# Fitting an antibody to a Moorena RelE/ParE family toxin

The binder covers a mixed surface of strands, helices and the C-terminal tail, where hydrophobic side chains lie among charged ones. That surface belongs to a type II toxin-antitoxin system RelE/ParE family toxin from Moorena.

Target sequence: MTFSMQKSALFMRQWRDYAQNYKNRAGVDVAERFIAAVEQALDFIKNNPYACALYDAGEGYEDLQVYQFRKWRLQGFPHAVLFRLEDNATILVEVLYAHKMHIPSRLMSDMEGI

Starting antibody Fv: VH: QVQLVQSGAEVKKPGSSVKVSCKASGYNFIASSISWVRQAPGQGLEWMGRIIPGLSKTNYAQKFQGRVTITADKSTSTAYMELSSLRSEDTAVYYCARSSHIFTDSLPLDYWGQGTTVTVSS VL: QSVLTQPPSASGTPGQRVTISCSGSSSNIGRGVVNWYQQLPGTAPKLLIYDNNNRARGVPDRFSGSKSGTSASLAISGLQSEDEADYYCAAVDFSLRALVFGGGIKLTVL

A model of the two together, with the target as the first chain:
């Protein structure tokens, strides 16, 4: 089964912003390792989308269940990729969040992000 | 294949309302969004608002706030746009269009309906 | 008047490269990304370019997009008669919390 992958504009902006922040605070070497960690996560997701656990947003956020988000954590960095599957053929990479965020409230806010 | 099919042309009198339907097929209607965009004769495109059917949440352009209502019927995969208190300047082609990424801060409209002509005349 | 500004018209001859522009502000193009739409006479708009520089499905590679600061450009190389259409830029305006379009540009192929 071959999946195509589409990355949202929000995900791409988050990726760029986190990488720039690492470059400014911790230098080019750390920023490059962060970029590589995101690329590794995306490669894993592309090849193993069903191995990534369905995200349970918990009590009070049941409306999010319809979207069937899946979550995959970066190696070596405190971030996770959240994505969805469309028609078992397309991976929709939606957001890149830091682990300390309250993910359900941030998902709701970003869906309303107009 | 993705398809958006709209209801037929309407002729309306000033002060009345119009409700245009947009039936979606070929994709997951609930997990995407539908926008409504209009185009007056000889004029440009104007975004009216959108709905995220899975959350039943709407956003309206300020110009149409209070006159437009966008709804969705999840069981039939159909979106609706109702515009009330019609005036002659509401004469336009009304389009529905979808975006598959609900987390985009660009809202790319990748599939469009055929358009519905609404004429408001006395 | 449109939140995004486009010239009202442009022209070119077959085989030429034309560039059409879109000017916005820090609340829209400056913060976000730009999409481009083609509208042939009597038809619905069609997505050409999304997220600044990605071609939509089926769009020939002679169409390209770019963004700099608060402005964006659509370039068409190898201009063909079938490219005669109206072209719209679009972006989310984060202050208005709305999708905004440019006024549109009529491209004539002479």
């Amino acid at each position: 089964m071959t999946f195509s992958m589409q990355k949202s504009a929000l995900f791409m902006r988050q990726w760029r912003d986190y990488a720039q922040n690492y470059k400014n605070r911790a230098g080019v070497d750390v920023a490059e390792r962060f970029i590589a960690a995101v690329e590794q996560a995306l490669d894993f997701i592309k090849n193993n989308p069903y191995a990534c656990a369905l995200y349970d947003a918990g009590e009070g956020y049941e409306d999010l269940q319809v979207y069937q988000f899946r979550k995959w954590r970066l190696q070596g960095f405190p971030h996770a990729v959240l994505f969805r599957l469309e028609d078992n053929a397309t991976i929709l990479v939606e957001v890149l969040y830091a682990h300390k965020m309250h993910i359900p409230s941030r998902l709701m806010s970003d869906m309303e992000g107009i | 294949q993705v398809q958006l099919v709209q209801s037929g042309a309407e002729v309306k009198k000033p002060g009345s309302s119009v409700k245009v339907s947009c039936k979606a097929s070929g994709y997951n209607f609930i997990a995407s969004s539908i926008s409504w965009v209009r185009q007056a004769p000889g004029q440009g495109l104007e975004w009216m608002g959108r709905i995220i059917p899975g959350l039943s949440k709407t956003n309206y352009a300020q110009k149409f706030q209070g006159r437009v209502t966008i709804t969705a019927d999840k069981s039939t995969s159909t979106a609706y746009m109702e515009l009330s208190s019609l005036r002659s300047e509401d004469t336009a082609v009304y389009y529905c269009a979808r975006s598959s990424h609900i987390f985009t801060d660009s809202l790319p409209l990748d599939y469009w309906g055929q358009g519905t002509t609404v004429t408001v005349s006395s | 008047q449109s939140v995004l500004t486009q010239p009202p018209s442009a022209s070119g001859t077959p085989g030429q490269r034309v560039t059409i522009s879109c000017s916005g502000s820090s609340s829209n193009i400056g913060r976000g990304v730009v999409n481009w739409y083609q509208q042939l006479p009597g038809t619905a708009p069609k997505l050409l370019i999304y997220d600044n520089n990605n071609r939509a499905r089926g769009v020939p590679d002679r169409f390209s997009g770019s963004k700099s600061g608060t402005s964006a450009s659509l370039a068409i190389s190898g201009l063909q008669s079938e490219d005669e259409a109206d072209y719209y830029c679009a972006a989310v305006d984060f202050s208005l919390r709305a999708l905004v379009f440019g006024g549109g540009i009529k491209l004539t192929v002479l």

Numbering is sequential along each chain. All structures and binding outcomes here are computed, not measured. The starting Fv is the first running best.

## Design 1

Problem: In CDR-H3, heavy-chain F103 nestles among target L10, F69, E94, V95, L107, D110 and M111, while heavy-chain T104 has no stable partner. Is the F103R/T104L variant worth pursuing?

Solution: No, it is predicted to bind worse. R103 loses target F69, E94, V95 and L107, and L104 only grazes target G113. A positive charge probably suits this largely hydrophobic pocket near target R13 poorly.

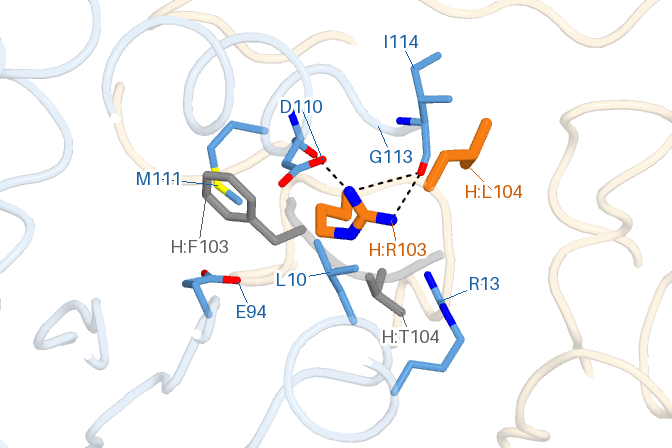
Heavy-chain F103R and T104L, old side chains gray and new ones orange, appear with target L10, R13 and D110 in blue. In every panel, a dashed line is a polar contact in that particular model; the text counts only contacts that most of the models share.

## Design 2

Problem: Heavy-chain F103 fills that pocket, and light-chain F94 makes no lasting contact. Could F103I with F94L give a tighter hold?

Solution: No, the modelled hold stays similar, so neither is kept. I103 loses target L10 and L107 but retains F69 and V95, perhaps enough hydrophobic contact. L94 remains unengaged.

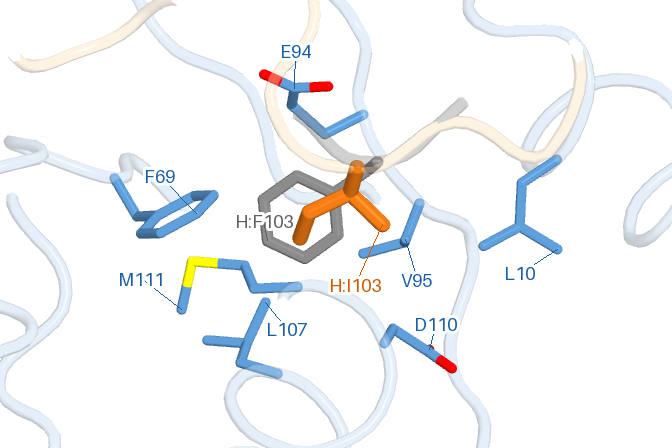
Heavy-chain F103I is shown with target L10, F69 and V95.

## Design 3

Problem: Heavy-chain S100 hydrogen-bonds through its backbone to target R84, while light-chain F94 is unengaged. What is the net effect of S100G with F94L?

Solution: No net effect is predicted, and the running best stands. Neither new residue holds the target. Bonds to target R84 and E86 disappear, possibly offset by new ones to Y67 and E112.

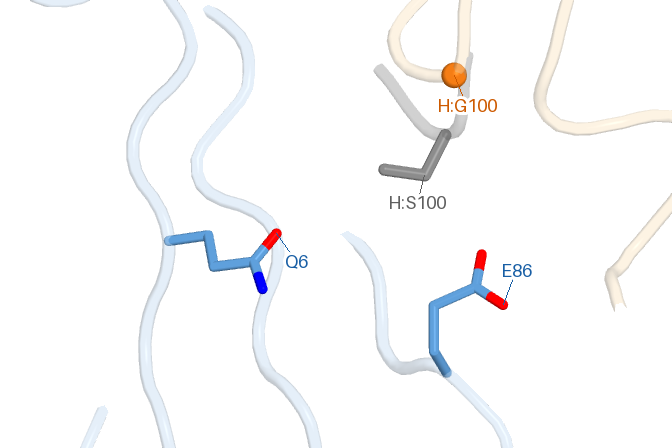
Heavy-chain S100G is shown with target Q6 and E86.

## Design 4

Problem: In CDR-H2, heavy-chain I52 touches target M111, and heavy-chain K57 forms a salt bridge with target E112. Would you expect I52W with K57E to help engagement?

Solution: No, it is expected to hinder engagement greatly. The model cannot place this binder reliably, so new contacts are unknown. Tryptophan's bulk and repulsion between glutamates are plausible causes.

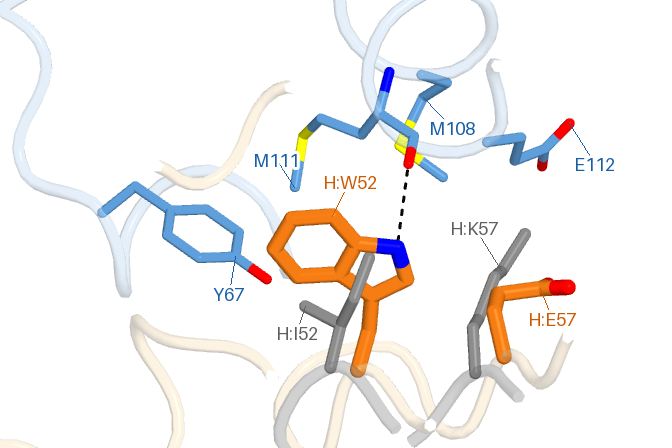
Heavy-chain I52W and K57E are shown with target M111 and E112.

## Design 5

Problem: Heavy-chain T104 lacks a partner, and its neighbour D105 pairs with target R13. Does T104R with D105L improve binding?

Solution: Yes, predicted binding goes up, making this the running best. R104 forms a salt bridge and a backbone hydrogen bond with target D110 and touches L10, G113 and I114. L105 lies against target A9, L10 and R13. Together they seem to outweigh the lost charge pair and R104's closeness to target R106.

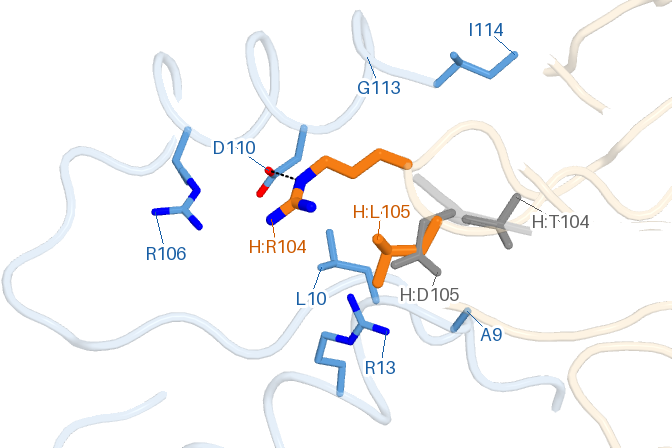
Heavy-chain T104R and D105L are shown with target L10, R13 and D110, the old binder overlaid on the new pose.

## Design 6

Problem: Heavy-chain S100 now hydrogen-bonds to target R84 and E86, and the backbone of light-chain R31 to target R13. Before ordering S100P with R31D, should you expect harm or help?

Solution: Predicted binding suffers. D31 forms salt bridges with target R13 and R16, and P100 keeps target R84 and meets L92. Lost contacts with target E86, G113 and I114 may outweigh those gains.

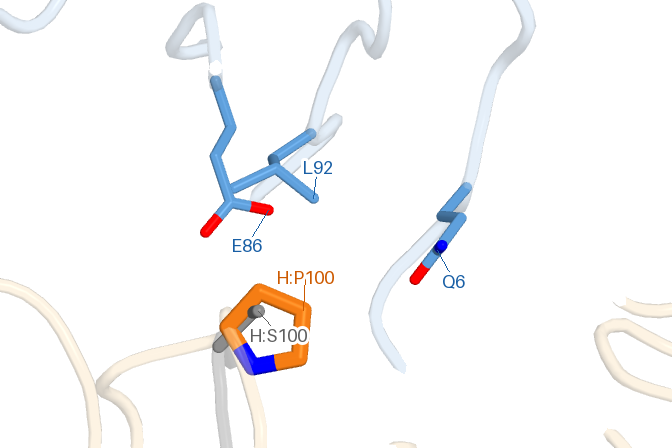
Heavy-chain S100P is shown with target E86 and L92.

## Design 7

Problem: Heavy-chain S100 bonds to target R84 and E86. Heavy-chain H101 touches target Q6, S8 and L92 and hydrogen-bonds to E94. Is S100A/H101G worth pursuing?

Solution: No, it is predicted to bind far worse. A100 only brushes its former partners, and G101 disengages. Shrinking both probably leaves the target's strands poorly covered and the loop more flexible.

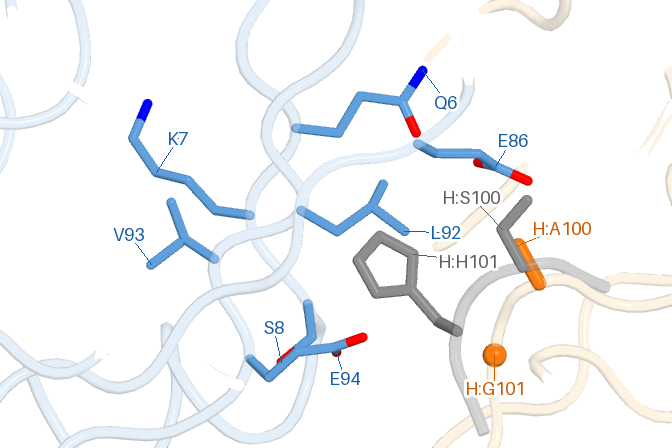
Heavy-chain S100A and H101G are shown with target Q6, E86 and E94.

## Design 8

Problem: Heavy-chain F103 occupies its pocket, and light-chain framework Y50 grazes target Q6. Could F103R with Y50F tighten the hold?

Solution: No, the modelled hold is far looser. R103 retains only target M111 and approaches positively charged R84, while F50 makes no stable contact. As in Design 1, charge in the pocket is the likely problem, though neither design isolates it.

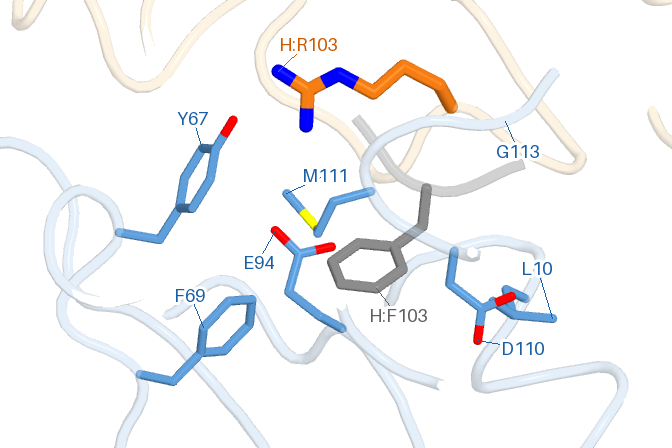
Heavy-chain F103R is shown with target F69, E94 and M111.

## Design 9

Problem: Heavy-chain L55 rests on target Y67, M108 and M111, and heavy-chain H101 contacts target Q6, S8, L92 and E94. What is the net effect of L55F with H101R?

Solution: A net gain is predicted, and both carry forward. F55 keeps both methionines and bonds through its backbone to target Y67, while R101 merely skims target Q6 to A9. Heavy-chain N59 and I102 gain target E112 and R84, respectively. Aromatic rings suit methionine, but the contacts do not fully explain the gain.

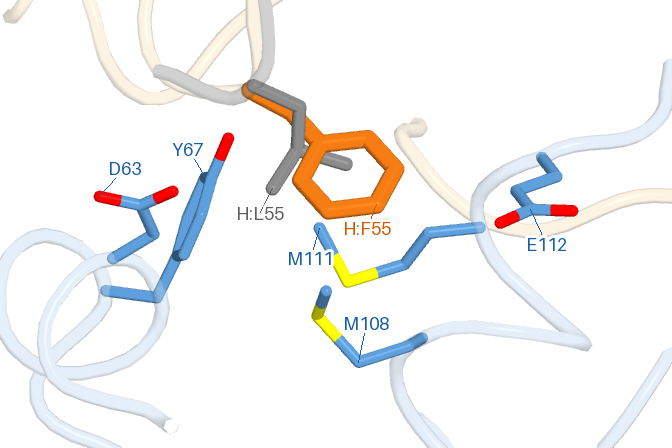
Heavy-chain L55F is shown with target Y67, M108 and M111.

## Design 10

Problem: Heavy-chain I102 touches target Y67, R84 and M111, while heavy-chain R104 grips target D110, L10 and the tail. Would you expect I102V with R104T to help?

Solution: No, predicted engagement falls sharply. V102 loses target R84. T104 hydrogen-bonds to target G113 and I114 but gives up D110 and L10. The shorter side chains probably lack reach.

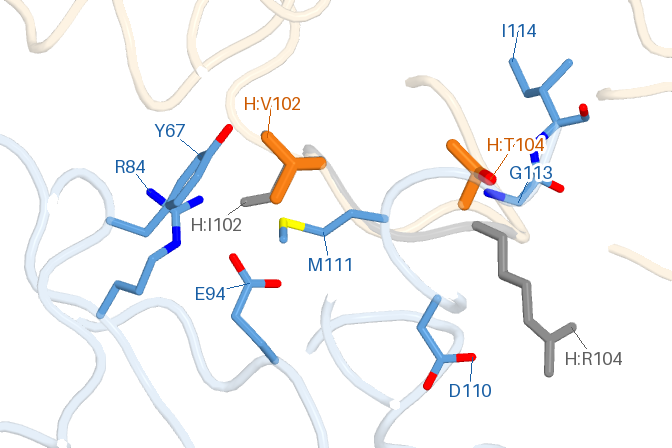
Heavy-chain I102V and R104T are shown with target R84, D110 and I114.

## Design 11

Problem: Heavy-chain S100 and R104 bond to target R84 and D110, respectively. Does S100P with R104P improve binding?

Solution: No, computed binding is far worse. P100 keeps its bond, while P104 touches target M111, G113 and I114 but loses D110. Proline has neither a charge nor a backbone NH, which may explain this, and two prolines could distort the loop.

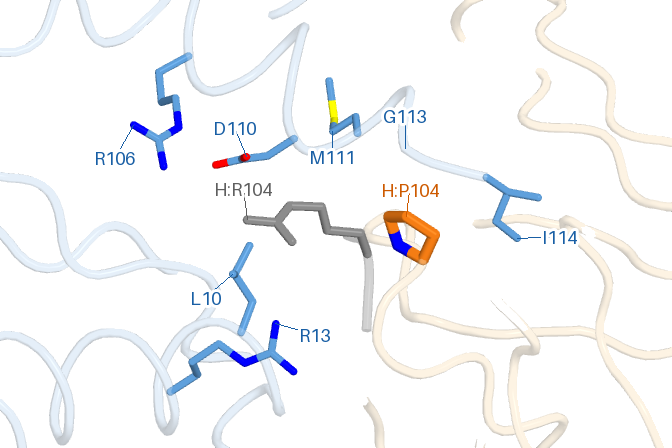
Heavy-chain R104P is shown with target D110, G113 and I114.

## Design 12

Problem: Heavy-chain F103 sits in its pocket, and heavy-chain L107 touches target I114. Before F103L with L107A goes on an order sheet, does it hurt or help?

Solution: Predicted binding suffers badly. L103 loses target F69, V95 and L107, and heavy-chain A107 loses the tail. Isoleucine kept target F69 and V95 in Design 2, so shape may matter, but either mutation could be responsible.

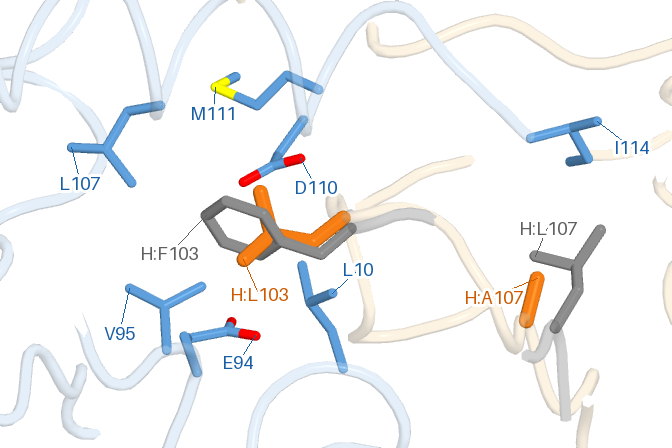
Heavy-chain F103L and L107A are shown with target V95, M111 and I114.

## Design 13

Problem: The backbones of heavy-chain S100 and light-chain R31 bond to target R84 and R13, respectively. Is S100R/R31D worth pursuing?

Solution: Yes, it is predicted to bind better and becomes the running best. R100 keeps the backbone bond and adds a salt bridge with target E86, while D31 hardly reaches target R13. The new charge pair is a plausible cause, though neither mutation is tested alone.

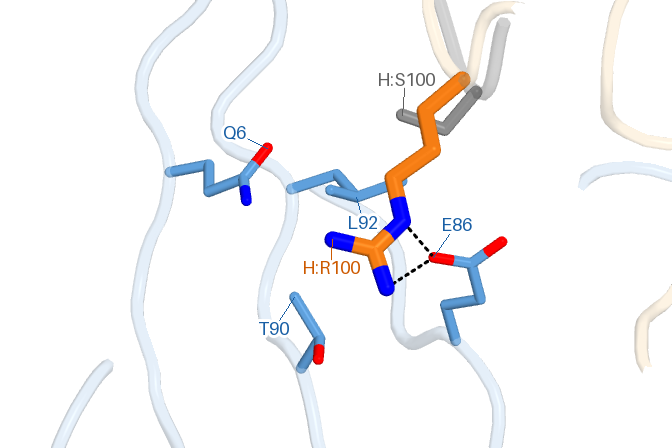
Heavy-chain S100R is shown with target E86, T90 and L92.

## Design 14

Problem: Heavy-chain N59 hydrogen-bonds to the backbone of target E112, and light-chain D51 skims target K7, S8 and A9. Could N59L with D51Y tighten the hold?

Solution: No, the predicted hold is much looser. L59 meets target I114, and Y51 rests on target S8 and A9. The added packing apparently cannot replace the original polar groups.

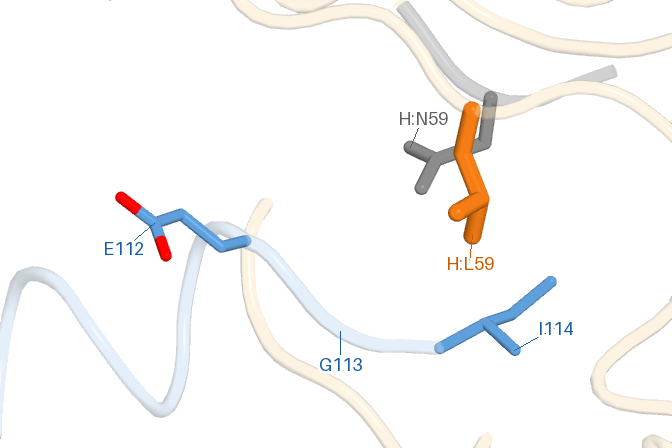
Heavy-chain N59L is shown with target E112, G113 and I114.

## Design 15

Problem: Heavy-chain N28, in CDR-H1, has no stable partner. Heavy-chain F55 contacts target Y67, M108, M111 and E112. What is the net effect of N28M with F55M?

Solution: No net effect is predicted, so neither is kept. M28 grazes target V66. M55 spreads across target D63, L64, Y67, M108 and M111, suggesting that this patch accepts different large hydrophobic residues.

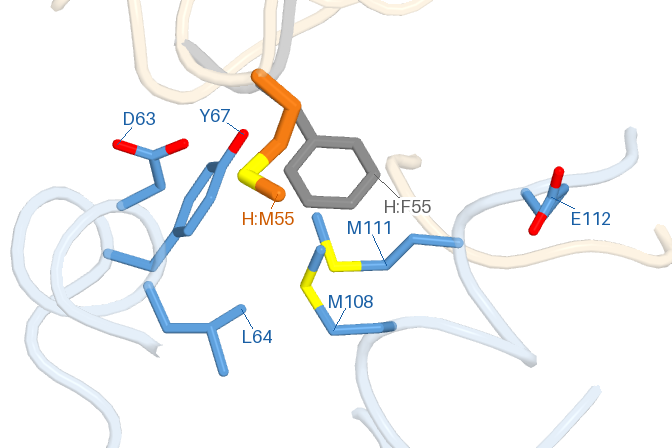
Heavy-chain F55M is shown with target Y67, M108 and M111.

## What this target wants

Design 13 is the overall best, predicted to bind far better than the start. It carries heavy-chain L55F, S100R, H101R, T104R and D105L, plus light-chain R31D.

Final sequence: VH: QVQLVQSGAEVKKPGSSVKVSCKASGYNFIASSISWVRQAPGQGLEWMGRIIPGFSKTNYAQKFQGRVTITADKSTSTAYMELSSLRSEDTAVYYCARSRRIFRLSLPLDYWGQGTTVTVSS VL: QSVLTQPPSASGTPGQRVTISCSGSSSNIGDGVVNWYQQLPGTAPKLLIYDNNNRARGVPDRFSGSKSGTSASLAISGLQSEDEADYYCAAVDFSLRALVFGGGIKLTVL

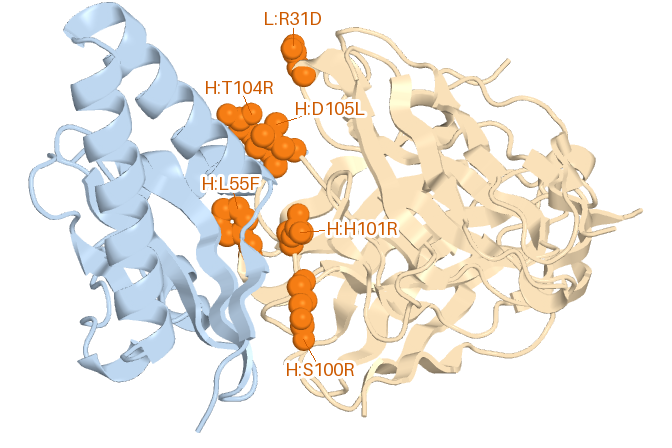
The final complex shows the target in pale blue, the binder in pale orange and the mutated side chains as orange spheres.

The predictions favor an interface carried by heavy-chain CDR-H3. They favor hydrophobic residues at 102, 103 and 105, with 103 reaching target F69 and V95, and arginines at 100 and 104 pairing with target E86 and D110. In CDR-H2, they favor a large hydrophobic residue at 55 over target M108 and M111, and a hydrogen-bonding one at 59.

Because mutations come in pairs, single-position lessons remain inferences. On the heavy chain, the predictions argue against arginine at 103, proline at 100 or 104, bulk at 52 combined with acid at 57, and shrinking both 100 and 101, both 102 and 104, or both 103 and 107.